# A nanobody against a Campylobacter DUF91 domain protein

The starting design was a 124-residue nanobody whose CDR2 and CDR3 loops lay against strands of its target, a DUF91 domain-containing protein from Campylobacter. The effect of each mutation was inferred from how a structure prediction model judged the interface, so structures and outcomes alike were computed, not measured.

Target sequence: MNRLLKIDKLIKQRTDKIITCSELNKELVFECNGILFTLIKVDDKTNILLNNQDIRCDYIITSNNTNEIALFIELKGSDISHAFRQIQTMKDRFSKEYLKVYGAIIYSGSPFRTIIQNSIQKAKKSGFKNVFVNRSSLVLKYIKNEIKK

Starting nanobody: QVQLQESGGGLVQAGGSLRLSCAASGREFRSYNMGWFRQAPGKEREFVATVSKLGSYKVYADFVKGRFTLSRDNAKNMVYLQMNSLKPEDTAVYYCGAHRFFGSDFTEEIYDYWGQGTQVTVSS

Residues are numbered sequentially along each chain, not by an antibody scheme. In CDR2, the side chains of S52 and S56 and the backbone of K53 hydrogen-bonded to target E27, while L54 rested on target N25, K26 and E27. Binder Y57 covered target I18, V29, E31 and V139 and hydrogen-bonded to E31. In CDR3, F102 lay on target I18 and T20 with its backbone bonded to Q13, and F106 also met I18. From CDR1, R30 hydrogen-bonded to target N25. Every mutation below was in the nanobody, and each mutant was compared with the parent sequence, the best design at that point.

## CDR2 and the target surface around E27

The first mutant combined L54→N, S56→R, Y57→F and F102→R, and predicted affinity decreased. The model could not place it reliably, so any explanation rests on the old contacts. Two hydrophobic contact residues had become polar, and the hydroxyls that bonded to target E27 and E31 from positions 56 and 57 were gone.

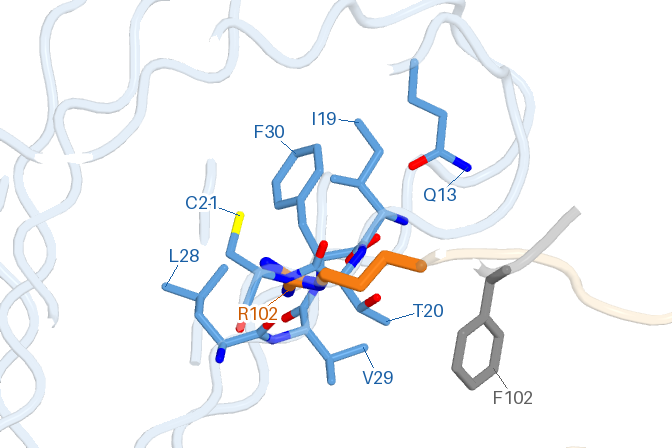
F102→R, overlaid on the parent pose near target Q13, T20 and V29, with the old side chain gray, the new one orange and target residues blue. Each close-up shows one of several predicted models, with close polar atoms joined by dashes; the discussion ignores those that don't recur across predictions.

Y57→D alone weakened the modelled interaction and left the pose uncertain. Aspartate is too short to cover target I18, V29 and V139, and its charge would probably be unwelcome near target E31.

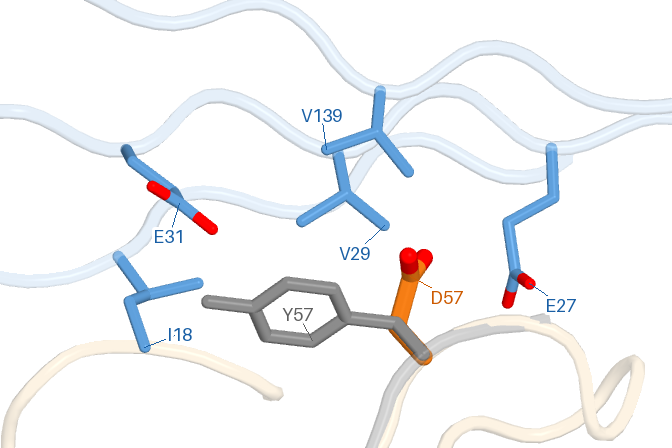
Y57→D, overlaid on the parent pose, with target I18, V29, E31 and V139.

With S52→A, L54→I, S56→D and V59→H, predicted affinity fell, and no dependable structure emerged. Both serine hydroxyls that had bonded to target E27 were removed, and one gave way to a carboxylate that could repel it. Binder V59 had only grazed target I18.

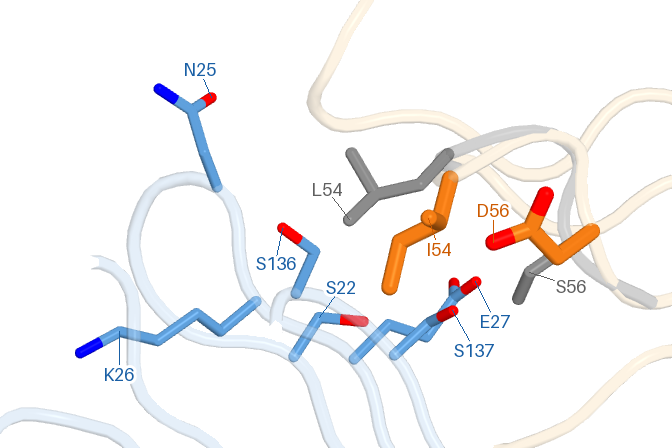
L54→I and S56→D, overlaid on the parent pose, with target N25, K26 and E27.

The combination S52→Y, K53→V, L54→M and V59→A also gave a weaker modelled interaction, without a settled binding mode. A tyrosine at 52 may have been too large to reach target E27 as serine had, though the other mutations could equally have mattered.

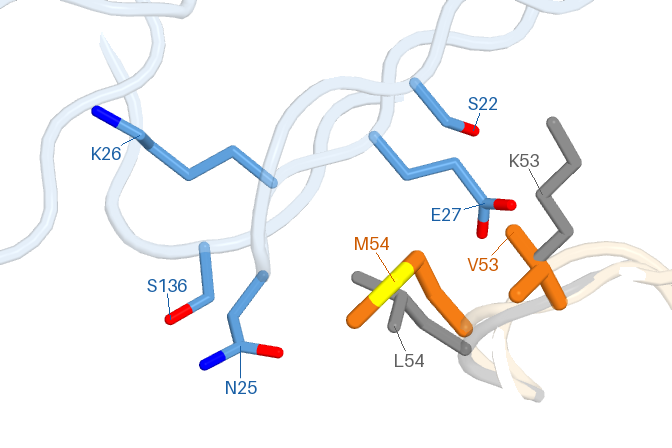
L54→M and K53→V, overlaid on the parent pose, with target S22, N25, K26 and E27.

Y57→V lowered predicted affinity, and the placement was again doubtful. Valine is hydrophobic but lacks both the ring's reach and its hydroxyl. Together with the aspartate result, this suggested that the patch from target I18 to E31 needed the size of tyrosine, its hydrogen bond, or both.

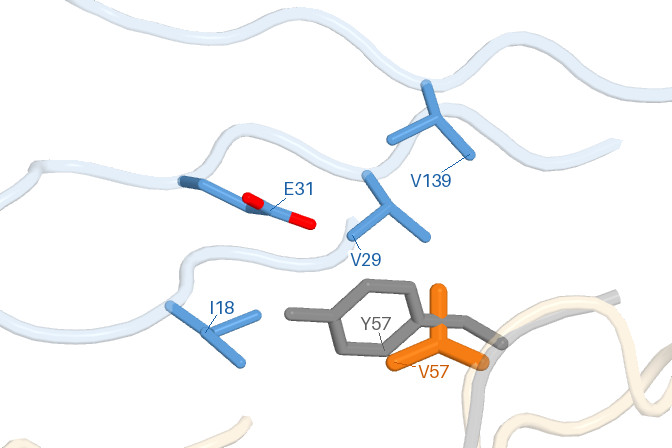
Y57→V with target I18, V29, E31 and V139.

## The three loops around target N25, E27 and I18

For R30→K, S52→F, L54→F and F106→V, the modelled interaction got weaker. No trustworthy pose was available to explain why. Phenylalanine at 52 could not hydrogen-bond to target E27, two new rings may have crowded CDR2, and valine at 106 offered target I18 less surface.

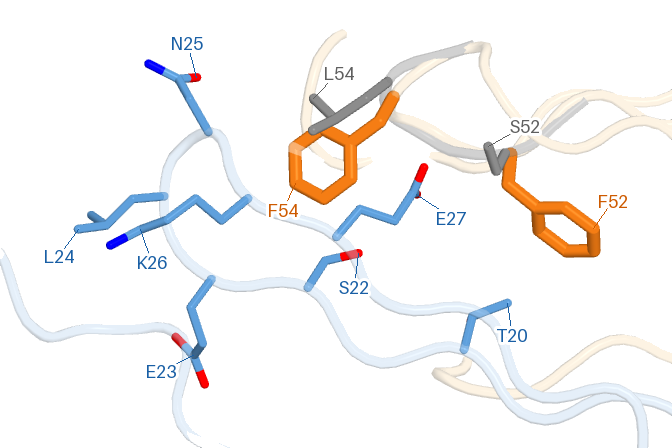
L54→F and S52→F, overlaid on the parent pose, with target S22, N25, K26 and E27.

Predicted affinity decreased with R30→K, L54→M, F102→Y and S104→Q. These fairly conservative changes altered the residues facing target N25, E27 and T20, along with a serine that skimmed target T15 and K17. The complex was too uncertain to reveal a cause.

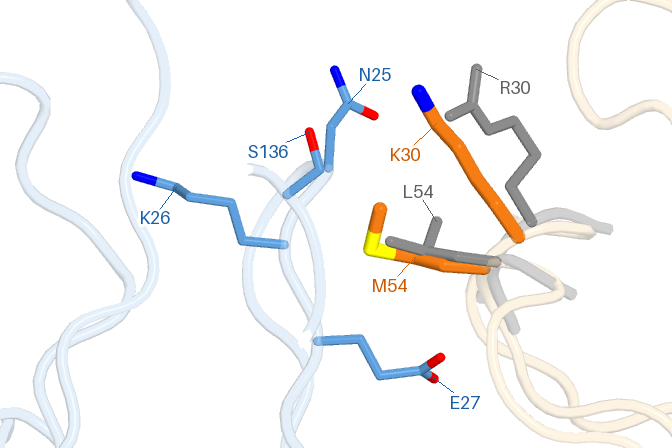
L54→M and R30→K with target N25, K26 and E27.

S52→N, Y57→F, F102→A and D105→E together weakened the modelled interaction, leaving the nanobody without a well-defined position. Phenylalanine at 57 could not bond to target E31, and alanine at 102 removed the ring that had covered target I18 and T20. Either loss might have contributed.

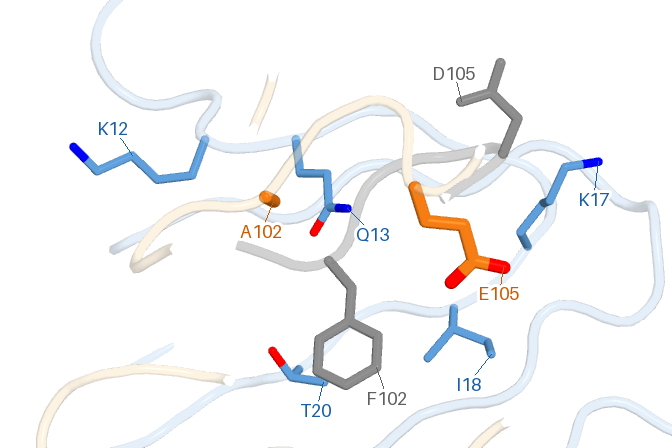
F102→A and D105→E, overlaid on the parent pose, with target Q13, K17, I18 and T20.

The single mutation S52→T increased predicted affinity. Threonine kept the hydrogen bond to target E27 and added a methyl group, which may have steadied the loop. Binder K53 exchanged its backbone bond to E27 for a side-chain bond to target S22, the backbone of binder S56 engaged E27, and binder F102 lost its bond to target Q13. This mutant became the parent sequence.

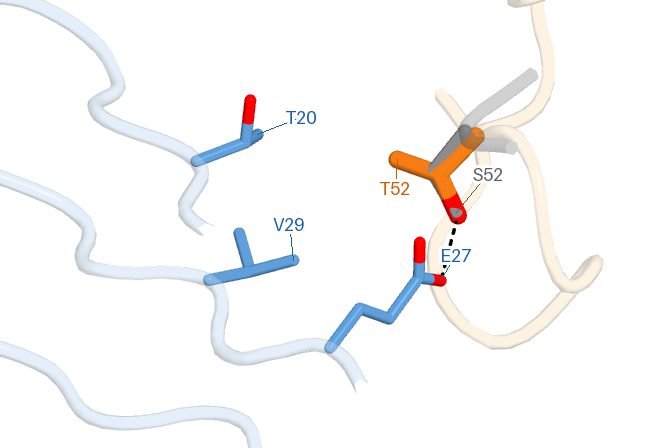
S52→T with target T20, E27 and V29.

R30→K, T52→R, L54→F and G55→K sharply reduced predicted affinity, and the model found no convincing pose. Positive charges might seem suited to target E27, but these long side chains replaced a compact hydrogen-bonding threonine and a glycine at the edge of that contact. Crowding or distortion of CDR2 was a plausible cause.

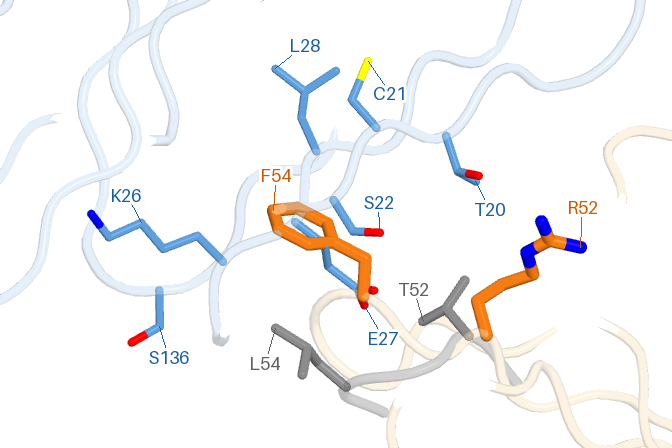
L54→F and T52→R, overlaid on the parent pose, with target S22, K26 and E27.

## CDR3 and target residues Q13 to T20

With L54→I, F102→N, G103→F and S104→G, the modelled interaction got stronger. Binder N102 paired backbone to backbone with target T20, bonded to that backbone through its side chain too, and contacted target Q13 and L39. Binder G104 formed a main-chain bond with target I18, and F103 settled on target Q13 and T15. In CDR2, I54 covered the same residues as leucine had.

An exposed strand edge offers backbone groups to a loop that can lie alongside it, and this pairing probably helped, although no mutation was isolated. All four were carried into the parent sequence.

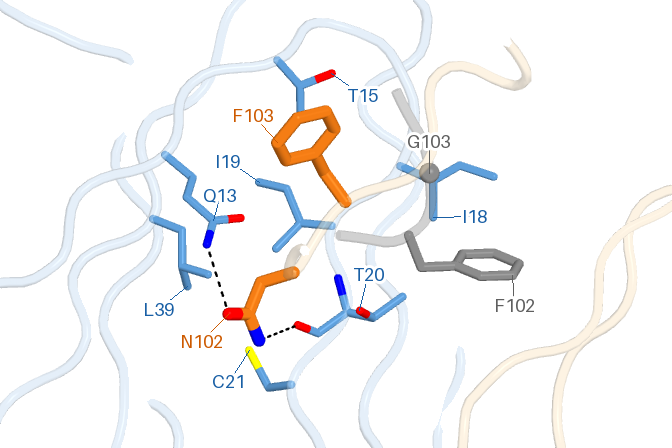
F102→N and G103→F, with the old binder overlaid on the new pose, beside target Q13, T15, I18, T20 and L39.

Predicted affinity increased with K53→R, R100→S, F101→S and F103→T. Where lysine had only brushed the target, binder R53 hydrogen-bonded to target T20, and its backbone bonded to target E27. Binder T103 kept the contacts with target Q13 and T15, so a ring was not required there. Positions 100 and 101 made little or no contact before or after, and any effect of theirs was probably indirect. This mutant was the new parent sequence.

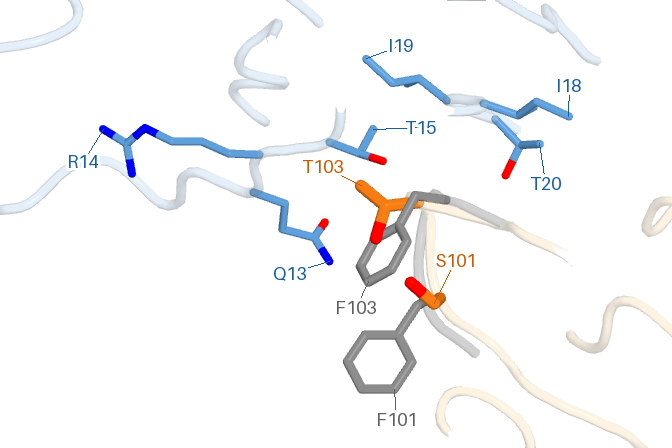
F103→T and F101→S with target Q13, T15, I18 and T20.

R53→K, N102→L, G104→S and I110→D made the modelled interaction weaker. Lysine lost arginine's bonds to target T20 and E27. Leucine retained the main-chain pairing with T20 and the contact with target L39, but not asparagine's further bonds to T20. Serine at 104 kept the pairing with target I18 and extended it to K17, while binder D105 came close to the like charge of target D16. The thinner network around T20 was a likely contributor.

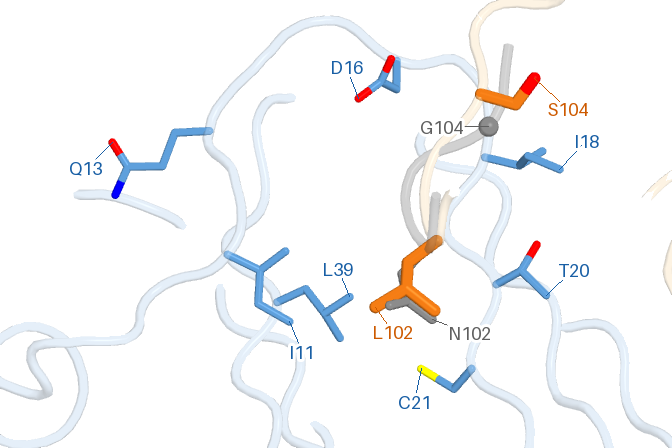
N102→L and G104→S with target Q13, I18, T20 and L39.

A large drop in predicted affinity followed I54→V, S101→D, T103→F and D105→I. Valine no longer reached target K26, F103 left target Q13 and T15, and isoleucine lost the contact that binder D105 had made with the oppositely charged target K17. The bond between binder G104 and target I18 also disappeared. Since phenylalanine had fitted at 103 earlier, the combination may have displaced CDR3.

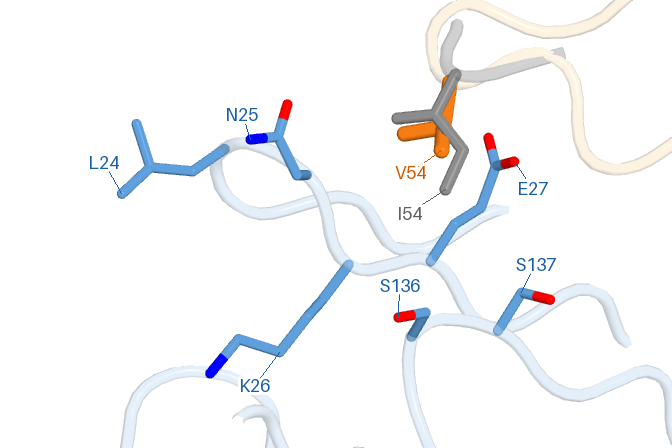
I54→V with target N25, K26 and E27.

I110→D by itself left predicted affinity essentially unchanged. Neither side chain made lasting contact with the target, and a new hydrogen bond from binder N102 to target K41 brought no evident benefit. The mutation was not retained, and its neutrality suggested that it had not driven the earlier decrease in which it took part.

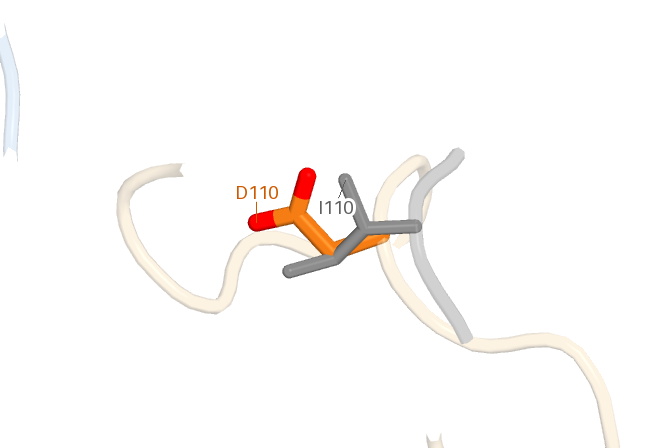
I110→D, with no target residue close enough to be drawn.

The modelled interaction weakened with N33→D, S101→G, T103→S and G104→D. Binder S103 gained hydrogen bonds to target T15 and the backbone of I18, but D104 lost the main-chain pairing with I18, and binder R53 let go of target T20 and E27. Positions 33 and 101 remained marginal. The new bonds apparently did not make up for those lost.

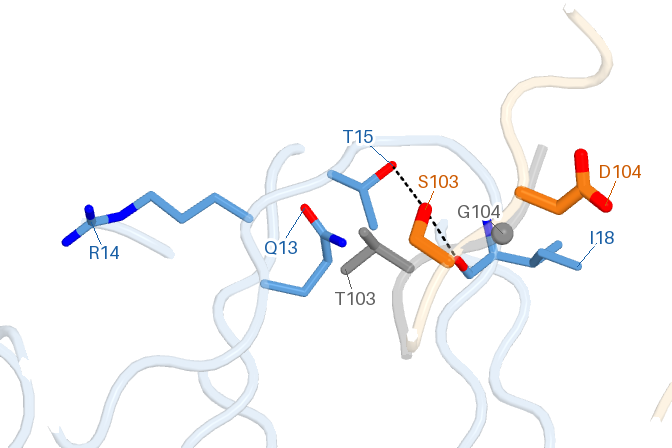
T103→S and G104→D with target Q13, T15 and I18.

S101→W, N102→L, G104→S and E108→A decreased predicted affinity. Tryptophan only skimmed target Q13, position 108 stayed clear of the target, and S104 preserved the pairing with target I18. Leucine again lacked asparagine's extra bonds to target T20. That was the clearest contact loss, but N102→L never appeared without G104→S, so their effects could not be separated.

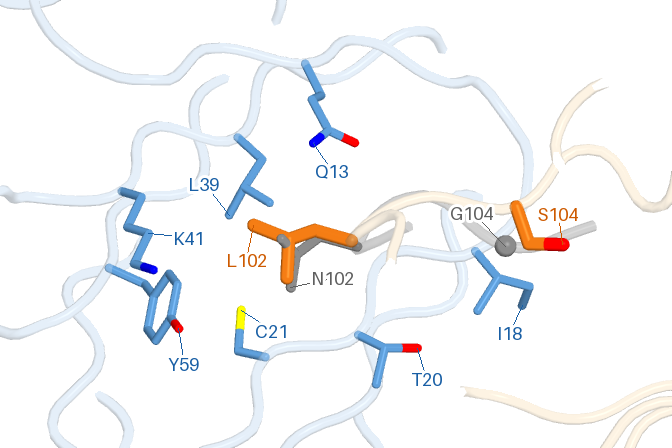
N102→L and G104→S with target Q13, I18, T20 and L39.

With T52→L, S101→G, N102→S and G104→Y, the modelled interaction became much weaker. Leucine touched target E27 without hydrogen-bonding to it, and binder R53 and S56 lost their bonds as well. In CDR3, S102 kept a bond to target T20 but lost the main-chain pairing and the contact with L39, while Y104 no longer paired with target I18. Loosening both loops at once probably explained the size of the fall.

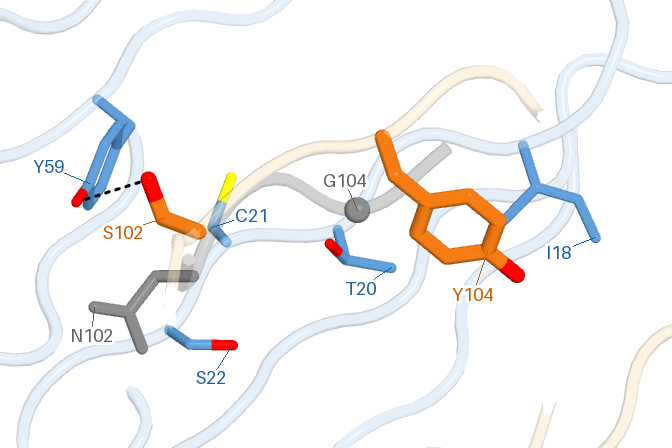
N102→S and G104→Y, with the old binder overlaid on the new pose, beside target I18, T20 and C21.

## The interface as a whole

The best design was the mutant that introduced K53→R, R100→S, F101→S and F103→T. Relative to the start, it carried T52, R53, I54, S100, S101, N102, T103 and G104. Its predicted affinity was far higher, and its interface was modelled with confidence.

Final nanobody: QVQLQESGGGLVQAGGSLRLSCAASGREFRSYNMGWFRQAPGKEREFVATVTRIGSYKVYADFVKGRFTLSRDNAKNMVYLQMNSLKPEDTAVYYCGAHSSNTGDFTEEIYDYWGQGTQVTVSS

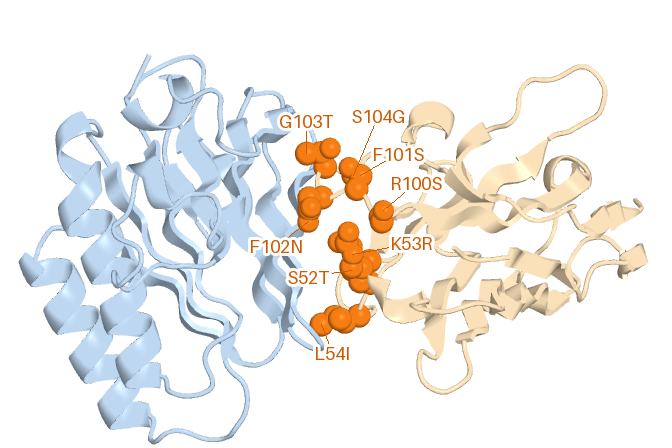
The final complex, with the target pale blue, the nanobody pale orange and side chains that differ from the start as orange spheres.

In CDR2, the predictions favored compact hydroxyl side chains facing target E27, with threonine at 52 and serine at 56. They also favored arginine at 53 to reach target T20, isoleucine or leucine at 54 against target N25 to E27, and tyrosine at 57 across target I18, V29, E31 and V139. In CDR3, they favored a loop paired with the target backbone: asparagine at 102 against T20, threonine at 103 on Q13 and T15, glycine at 104 beside I18, and aspartate at 105 near K17.

The predictions disfavored a short side chain at binder position 57, bulk or loss of the hydroxyl at 52, and replacements at 102 or 104 that gave up hydrogen bonds to the target strand. Only the preferences for threonine over serine at 52 and for tyrosine at 57 rested on single mutations. The rest were inferred from combinations and modelled contacts.